The target is a DUF2218 domain-containing protein from Qipengyuania citrea, possibly just one domain of it, and the binder is a 124-residue nanobody. All structures and effects here come from a predictive model, and real binding may differ.

Target sequence: MTVVSQARVPTPHARKYALQLGRHWQHNLAVEESGDMRRITFPRDARGAAWSGDALVTLQPEDGILLCRIEASEPGQLEGLKGAVERHVARFAFREDGLSYDWEDVASGEPGASE

Starting nanobody: QVQLQESGGGLVQAGGSLRLSCAASGRSLSRYDIGWFRQAPGKEREFVATVFSGSGKAVYADFVKGRFTLSRDNAKNMVYLQMNSLKPEDTAVYYCGAMVRWGFGDRPEDYGYWGQGTQVTVSS

Backbone model:
Amino acid sequence: MTVVSQARVPTPHARKYALQLGRHWQHNLAVEESGDMRRITFPRDARGAAWSGDALVTLQPEDGILLCRIEASEPGQLEGLKGAVERHVARFAFREDGLSYDWEDVASGEPGASE
Amino acid sequence: QVQLQESGGGLVQAGGSLRLSCAASGRSLSRYDIGWFRQAPGKEREFVATVFSGSGKAVYADFVKGRFTLSRDNAKNMVYLQMNSLKPEDTAVYYCGAMVRWGFGDRPEDYGYWGQGTQVTVSS
């Protein structure tokens, strides 16, 4: 089962942060590019882990917002990657205080309306 | 679990060179970013350099200024820190560590496995 979370991070520097993160992580990880979008694959067994599957982090800059999406195999993997995204963006955003992450956990498919 | 052991430290005159080694056992280093830190008496561990497992590229602290070169040999499960143009202020215990947390690799908190350290002493 895949667990998913998204955050819309308000910042005028969304493109800059997405590109910086992509370059940082391409040292070790597969990074896909589509325009300004970066999608990073985190292997299930990296750094001694044994998750049930790989995870994906998608960074999509939009006007005034960095859209961050994490698709993970397990809740622990998901929570670890939220921390990783925040720590890395915070390093690049050292001149901005209080970046707001509002992680919204969602189903692996399209979000359901009220049922 | 990965176990790490440093070697190659010693006494050297200023301007000299040393090569430190970080040997791993238990697990292959191919899946770990490996960093070197140093600690002088009364100070906190200070970032020296990190080599990334995928690309093999290394990043260095600013004070290195091209004097140190970090490399890895995955076939031998080893990482090497070549230290040239050594200065008395380079005197410290040098530790290698393996990253467990997704970070930039320049903070000790990113590392979950550490060696015992090897002493480097640079005389003036």
């Amino acid at each position: 089962m895949t667990v998913v979370s998204q955050a819309r991070v308000p910042t005028p520097h969304a493109r800059k942060y997405a590109l910086q993160l992509g370059r940082h992580w391409q040292h070790n990880l597969a990074v896909e590019e589509s325009g300004d979008m970066r999608r990073i694959t985190f292997p299930r067994d990296a750094r001694g882990a044994a998750w049930s599957g790989d995870a994906l982090v998608t960074l999509q800059p939009e006007d005034g917002i960095l859209l961050c999406r994490i698709e993970a195999s397990e809740p622990g993997q998901l929570e670890g990657l939220k921390g990783a995204v925040e720590r890395h963006v915070a390093r690049f955003a050292f001149r901005e205080d209080g970046l707001s992450y509002d992680w919204e956990d969602v189903a692996s498919g399209e979000p359901g309306a009220s049922e | 679990q990965v176990q790490l052991q440093e070697s190659g430290g010693g006494l050297v005159q200023a301007g000299g060179s040393l090569r430190l080694s970080c040997a791993a056992s238990g697990r292959s280093l191919s899946r770990y970013d490996i960093g070197w830190f140093r600690q002088a008496p009364g100070k906190e561990r200070e970032f020296v350099a990190t080599v990334f497992s995928g690309s093999g590229k290394a990043v260095y602290a600013d004070f290195v200024k091209g004097r140190f070169t970090l490399s890895r040999d995955n076939a031998k499960n080893m990482v090497y820190l070549q230290m040239n143009s050594l200065k008395p202020e380079d005197t410290a215990v040098y530790y290698c560590g393996a990253m467990v947390r997704w970070g930039f690799g320049d903070r000790p908190e990113d590392y979950g496995y550490w060696g015992q350290g090897t002493q480097v002493t640079v005389s003036s």

Residues are numbered sequentially along each chain, with no antibody numbering scheme. The binder's CDR1 lies along the target's Asp45 to Gly48 loop, and its CDR2 meets the target's helical His27 and Asn28. From CDR3, Trp102 nestles among the target's Leu29, Phe42, Ala46, Arg47 and Ala84, Phe104 rests on a helical patch, and Asp106 forms a salt bridge with the target's Arg91. This design is the current lead as we begin.

Does Arg101Tyr improve the fit to the target? No, predicted binding is far worse. This CDR3 arginine lies against the target's Arg87, despite their like charges, and its backbone hydrogen-bonds to the target's Arg47. Tyrosine removes the charge clash, but the model cannot place the variant reliably. Perhaps a rigid ring cannot lie where the long, flexible side chain does.

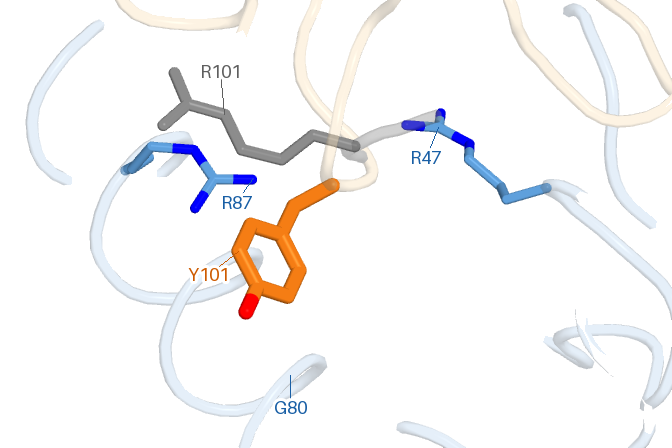
Arg101Tyr near the target's Arg47 and Arg87, with the old side chain gray, the new one orange and target residues blue. In every panel, a dashed line is a polar contact in that particular model; the text counts only contacts that most of the models share.

Is the Arg31Trp variant a stronger or weaker binder than the current lead? Weaker, by prediction. In CDR1, Arg31 hydrogen-bonds to the backbone of the target's Asp45 and pairs backbone to backbone with its Arg47. With tryptophan, no dependable binding position emerges. A bulky ring may be a poor partner for this polar stretch of loop.

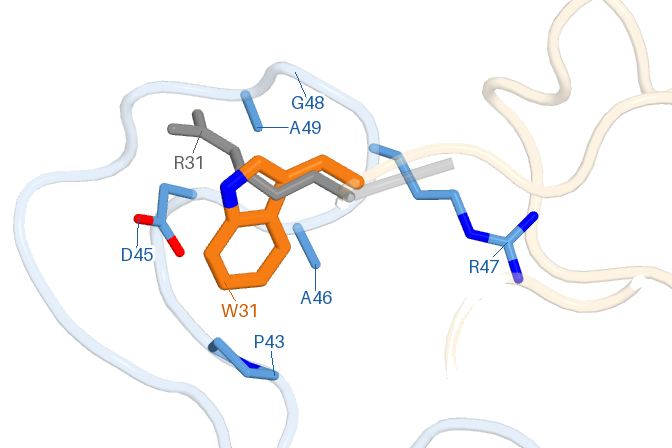
Arg31Trp beside the target's Asp45, Ala46 and Arg47.

Imagine a binder that differs from the current lead only by Phe104Asn. How would its affinity compare? The model expects it to be much lower. Phe104 covers the target's His24, His88, Arg91 and Phe92, a surface well matched to an aromatic ring. Small, polar asparagine probably cannot cover it, and the variant's placement becomes uncertain.

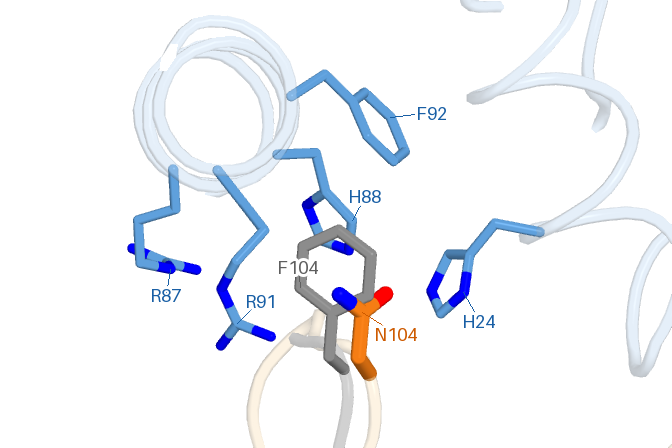
Phe104Asn, laid onto the earlier design's pose, with the target's His24, His88, Arg91 and Phe92.

How does Asp33Phe affect the favourability of binding? It drops sharply in the prediction. Asp33, in CDR1, hydrogen-bonds to the target's Asn28 and forms a salt bridge with its Arg47. Phenylalanine can do neither and needs more room. Either could matter, but with no trustworthy model of this complex we cannot separate them.

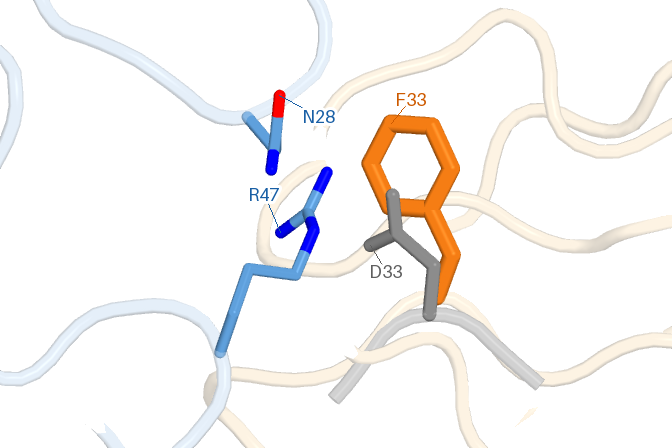
Asp33Phe with the target's Asn28 and Arg47.

Would you class Phe104Ser as affinity-enhancing, affinity-reducing or neutral? It is predicted to be strongly affinity-reducing. Serine is smaller still than asparagine, and again the binder finds no convincing position. Losing the ring's broad contact with the target's helices is the likely cause.

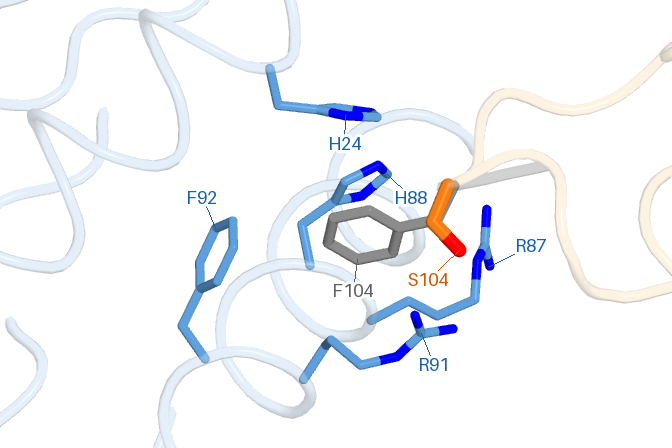
Phe104Ser, laid onto the earlier design's pose, facing the target's His24, His88, Arg91 and Phe92.

Does Gly54Tyr make the two surfaces more complementary? Yes, modelled binding improves. This CDR2 glycine offers only a backbone hydrogen bond to the target's Asn28. Tyrosine keeps that bond, lays its ring against the target's Asn28, Pro43 and Ala46, and hydrogen-bonds to Asp45 and the backbone of Ala46. The binder's Ser55 also gains a backbone bond to Asn28. The new side chain appears to fill unused space, and this variant becomes the current lead.

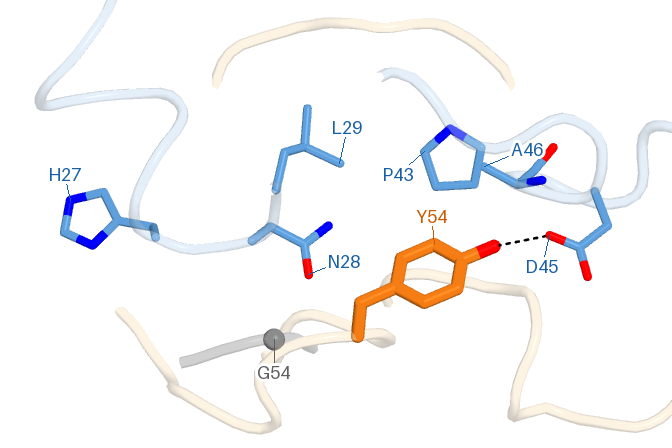
Gly54Tyr among the target's Asn28, Pro43, Asp45 and Ala46.

Does Met99Ala give a stronger or a weaker binder? A much stronger one, the model predicts. Met99, in CDR3, presses on the target's Arg47, which alanine only grazes. Around it, the binder's Tyr32 gains a hydrogen bond to the Arg47 backbone, Ser53 gains one to the target's Asn28, and Arg31 settles against the target's Ala46. Meanwhile Tyr32 leaves the target's Gly48, and Asp33 loses both its hydrogen bond and its salt bridge. Trimming the side chain may let the target's loop seat better. The substitution joins Tyr54 in the current lead.

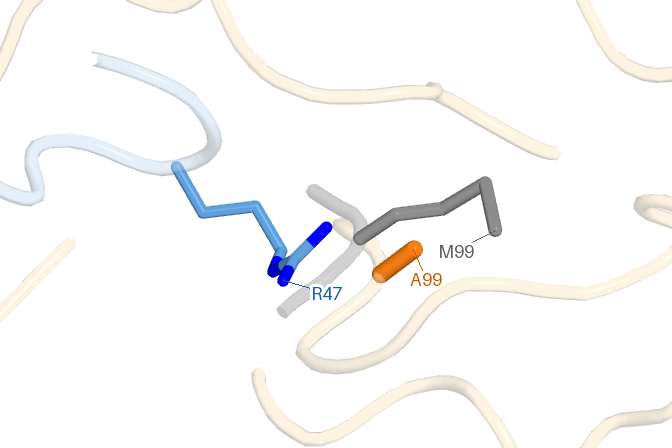
Met99Ala next to the target's Arg47.

Suppose we alter the current lead only by Ser53Tyr. What happens to affinity? It is expected to fall. Serine in this CDR2 position hydrogen-bonds to the target's Asn28, while tyrosine bonds through its backbone and touches the target's Asn28 and Ala46. However, the binder's Tyr54 loses the target's Pro43 and Asp45, and Tyr32 loses its bond to the Arg47 backbone. A second ring here seems to crowd its neighbour.

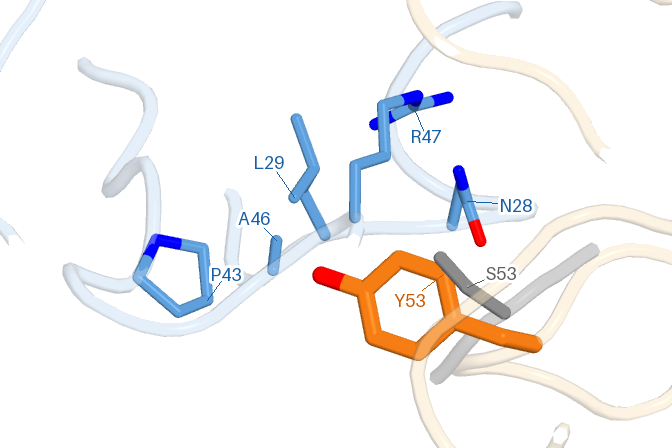
Ser53Tyr near the target's Asn28, Pro43 and Ala46.

Is binding more or less favourable with Tyr54Phe? Less favourable, as computed. Both rings contact the target's Asn28, Leu29, Pro43 and Ala46, but phenylalanine lacks the hydroxyl, and the hydrogen bonds to Asp45 and the Ala46 backbone vanish. The binder's Tyr32 regains the target's Gly48, yet those lost bonds are apparently worth more.

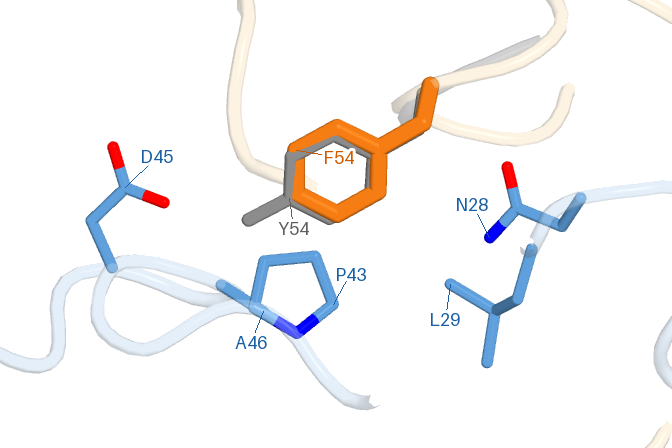
Tyr54Phe with the target's Asn28, Leu29, Pro43, Asp45 and Ala46.

Does Arg31Gln enhance affinity, reduce it or leave it alone? It reduces predicted affinity. In the current lead, Arg31 rests on the target's Asp45 and Ala46 and forms a salt bridge with Asp45. Glutamine hydrogen-bonds to the Asp45 backbone, keeps the backbone pairing with Arg47 and touches Gly48, but has no charge to offer. The binder's Tyr32 also loses its bond to Arg47. Together with the tryptophan result, this suggests the position prefers a long, positive side chain.

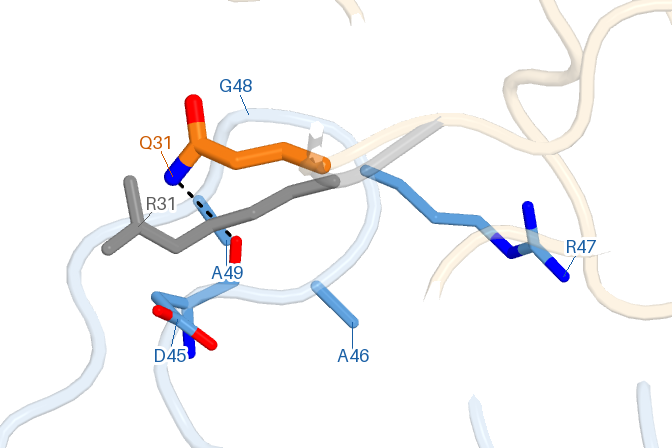
Arg31Gln along the target's Asp45 to Gly48 loop.

Does Arg101Lys improve the match at the interface? No, computed binding is much worse. Lysine still lies against the target's Arg87, without bringing its charge so close, while the binder's Arg107 now approaches Arg87 instead of Arg91. The binder's Tyr32 and Asp33 even regain contacts. These changes do not explain so large a loss, though arginine's flat guanidinium group may stack on Arg87 in a way lysine cannot.

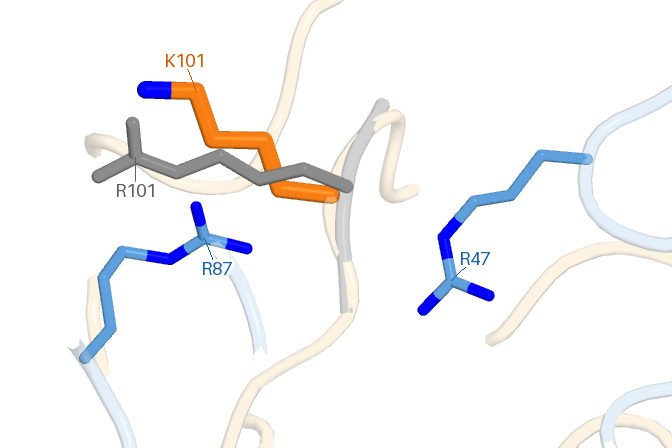
Arg101Lys with the target's Arg47 and Arg87.

Now that the current lead carries Tyr54 and Ala99, is a Phe104Ser variant stronger or weaker than it? Far weaker, according to the model. Once more the ring is gone from the target's His24, His88, Arg91 and Phe92, and the binder cannot be placed with confidence. The gains elsewhere do not seem to cover for it.

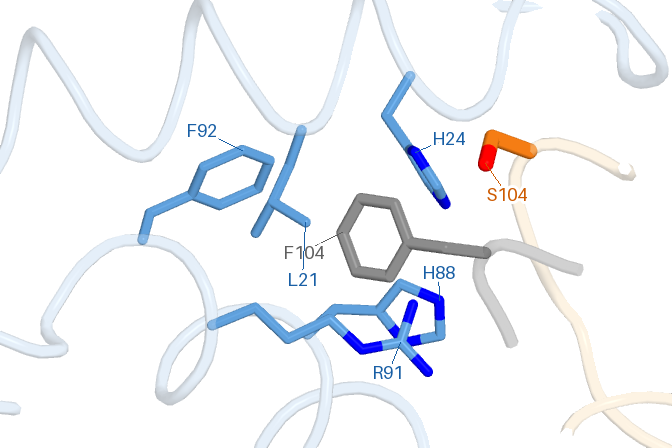
Phe104Ser opposite the target's His24, His88, Arg91 and Phe92.

Picture the current lead with Lys57Tyr as its only difference. How does affinity compare? It is predicted to be higher. Lys57, in CDR2, hardly reaches the target's His27, whereas tyrosine sits against it. A flat ring plausibly suits histidine better than a flexible, charged chain does. This variant is now the current lead.

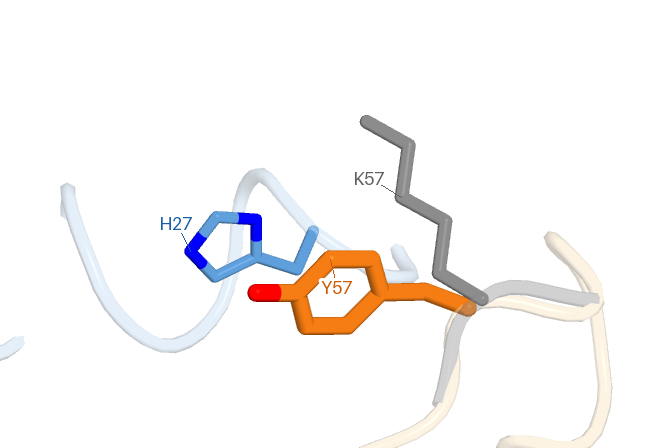
Lys57Tyr beside the target's His27.

What does Arg27Ser do to the energetics of binding? It makes them much less favourable in the model. The binder's Arg27, in CDR1, only brushes the target's Gly48, and serine makes no lasting contact. Elsewhere, the binder's Tyr32 and Val100 lose their hydrogen bonds to the target's Arg47, although Asp33 recovers its salt bridge and Tyr32 touches Gly48. The direct contact is too slight to explain the drop, so Arg27 may help hold the surrounding loops in shape.

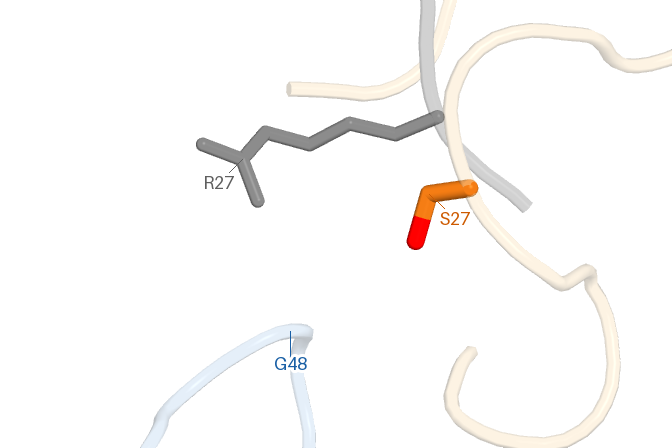
The binder's Arg27Ser substitution near the target's Gly48.

Is Tyr57Phe enhancing, reducing or neutral for affinity? The prediction classes it as reducing. Both rings rest on the target's His27, so the contacts do not reveal why the hydroxyl helps.

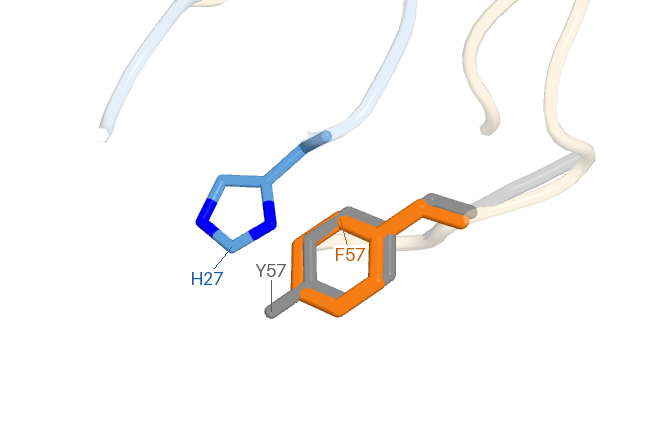
Tyr57Phe against the target's His27.

Does Tyr54Leu fit the target more snugly? No, binding is expected to worsen greatly. Leucine keeps the backbone bond to the target's Asn28 and still touches Asn28 and Pro43, but gives up Leu29, Ala46 and Asp45. The binder's Tyr32 also trades its bond to the target's Arg47 for contact with Gly48. Since phenylalanine costs less here, both ring and hydroxyl appear to contribute.

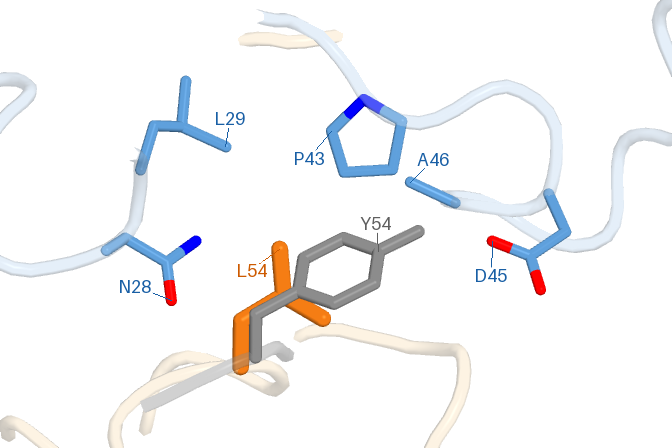
Tyr54Leu with the target's Asn28, Leu29, Pro43, Asp45 and Ala46.

Is the Phe104Leu variant stronger or weaker than the current lead? Its predicted binding is much weaker. Leucine holds on to the target's His24, His88 and Arg91 but does not reach Phe92, while the binder's Tyr32 picks up the target's Gly48. Hydrophobic character alone seems insufficient, and with asparagine and serine also faring badly, the patch probably needs a full aromatic ring.

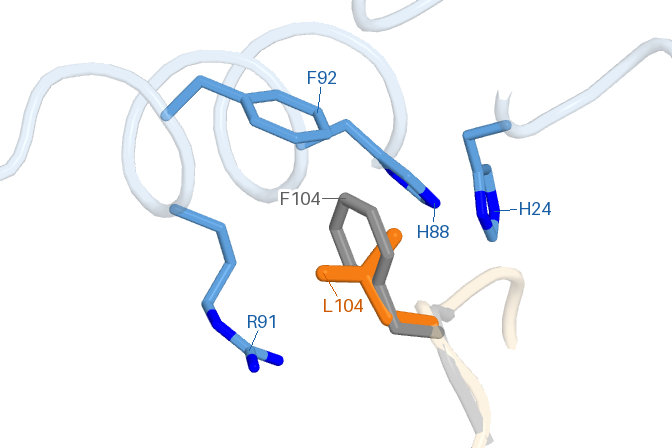
Phe104Leu among the target's His24, His88, Arg91 and Phe92.

Consider a binder changed from the current lead only by Arg101Asp. Where would its affinity stand? Far lower, as modelled. Aspartate might in principle attract the target's Arg87, but it is much shorter than the arginine that lies there, and the model finds no reliable arrangement. With tyrosine and lysine also losing, arginine's reach and shape seem to count for more than the charge repulsion.

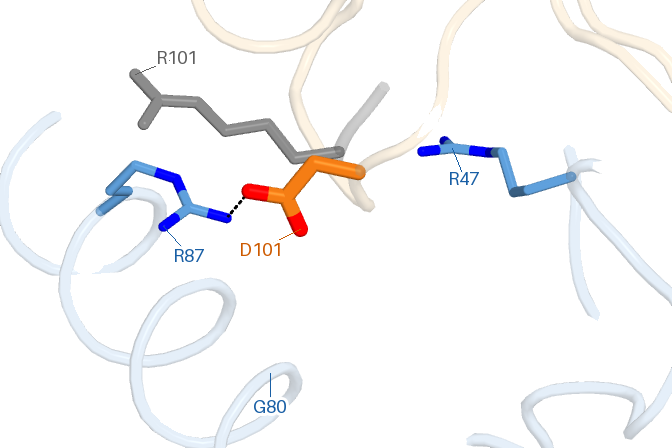
Arg101Asp near the target's Arg47 and Arg87.

The best design overall is therefore Gly54Tyr/Lys57Tyr/Met99Ala. It is predicted to bind far better than the start, and its interface is modelled with confidence.

Final sequence: QVQLQESGGGLVQAGGSLRLSCAASGRSLSRYDIGWFRQAPGKEREFVATVFSYSGYAVYADFVKGRFTLSRDNAKNMVYLQMNSLKPEDTAVYYCGAAVRWGFGDRPEDYGYWGQGTQVTVSS

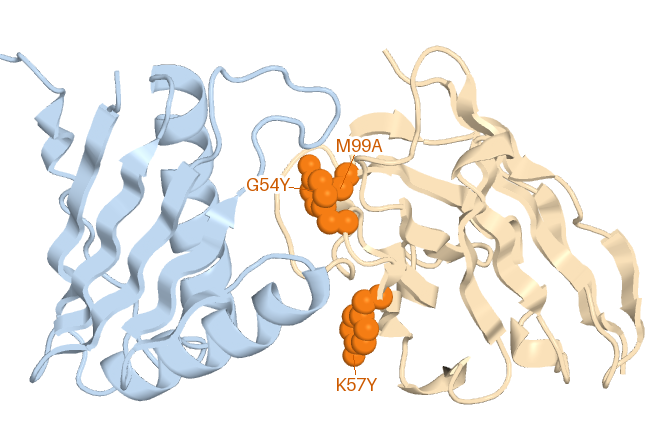
The final complex, with the target pale blue, the binder pale orange and the side chains that differ from the start shown as orange spheres.

So what does this target want from a binder? The predictions favour aromatic side chains at well-defined spots: Phe104 over the target's His24, His88, Arg91 and Phe92, Tyr54 spanning its Asn28 and the Pro43 to Ala46 loop, and Tyr57 on its His27, with both tyrosines keeping their hydroxyls. The binder's Trp102 and Asp106 hold their contacts in the final design, though neither is tested by substitution. The predictions also favour arginine at binder position 31 for the target's Asp45, at 101 alongside its Arg87, and at 27, probably for an indirect reason. Small residues do best at 53 and 99, apparently leaving room for Tyr54 and the target's Arg47. The changes to avoid, on these predictions, are bulky rings at 31, 33 or 53, loss of the ring at 54 or 104, and replacing Arg101 merely because it sits beside a like charge.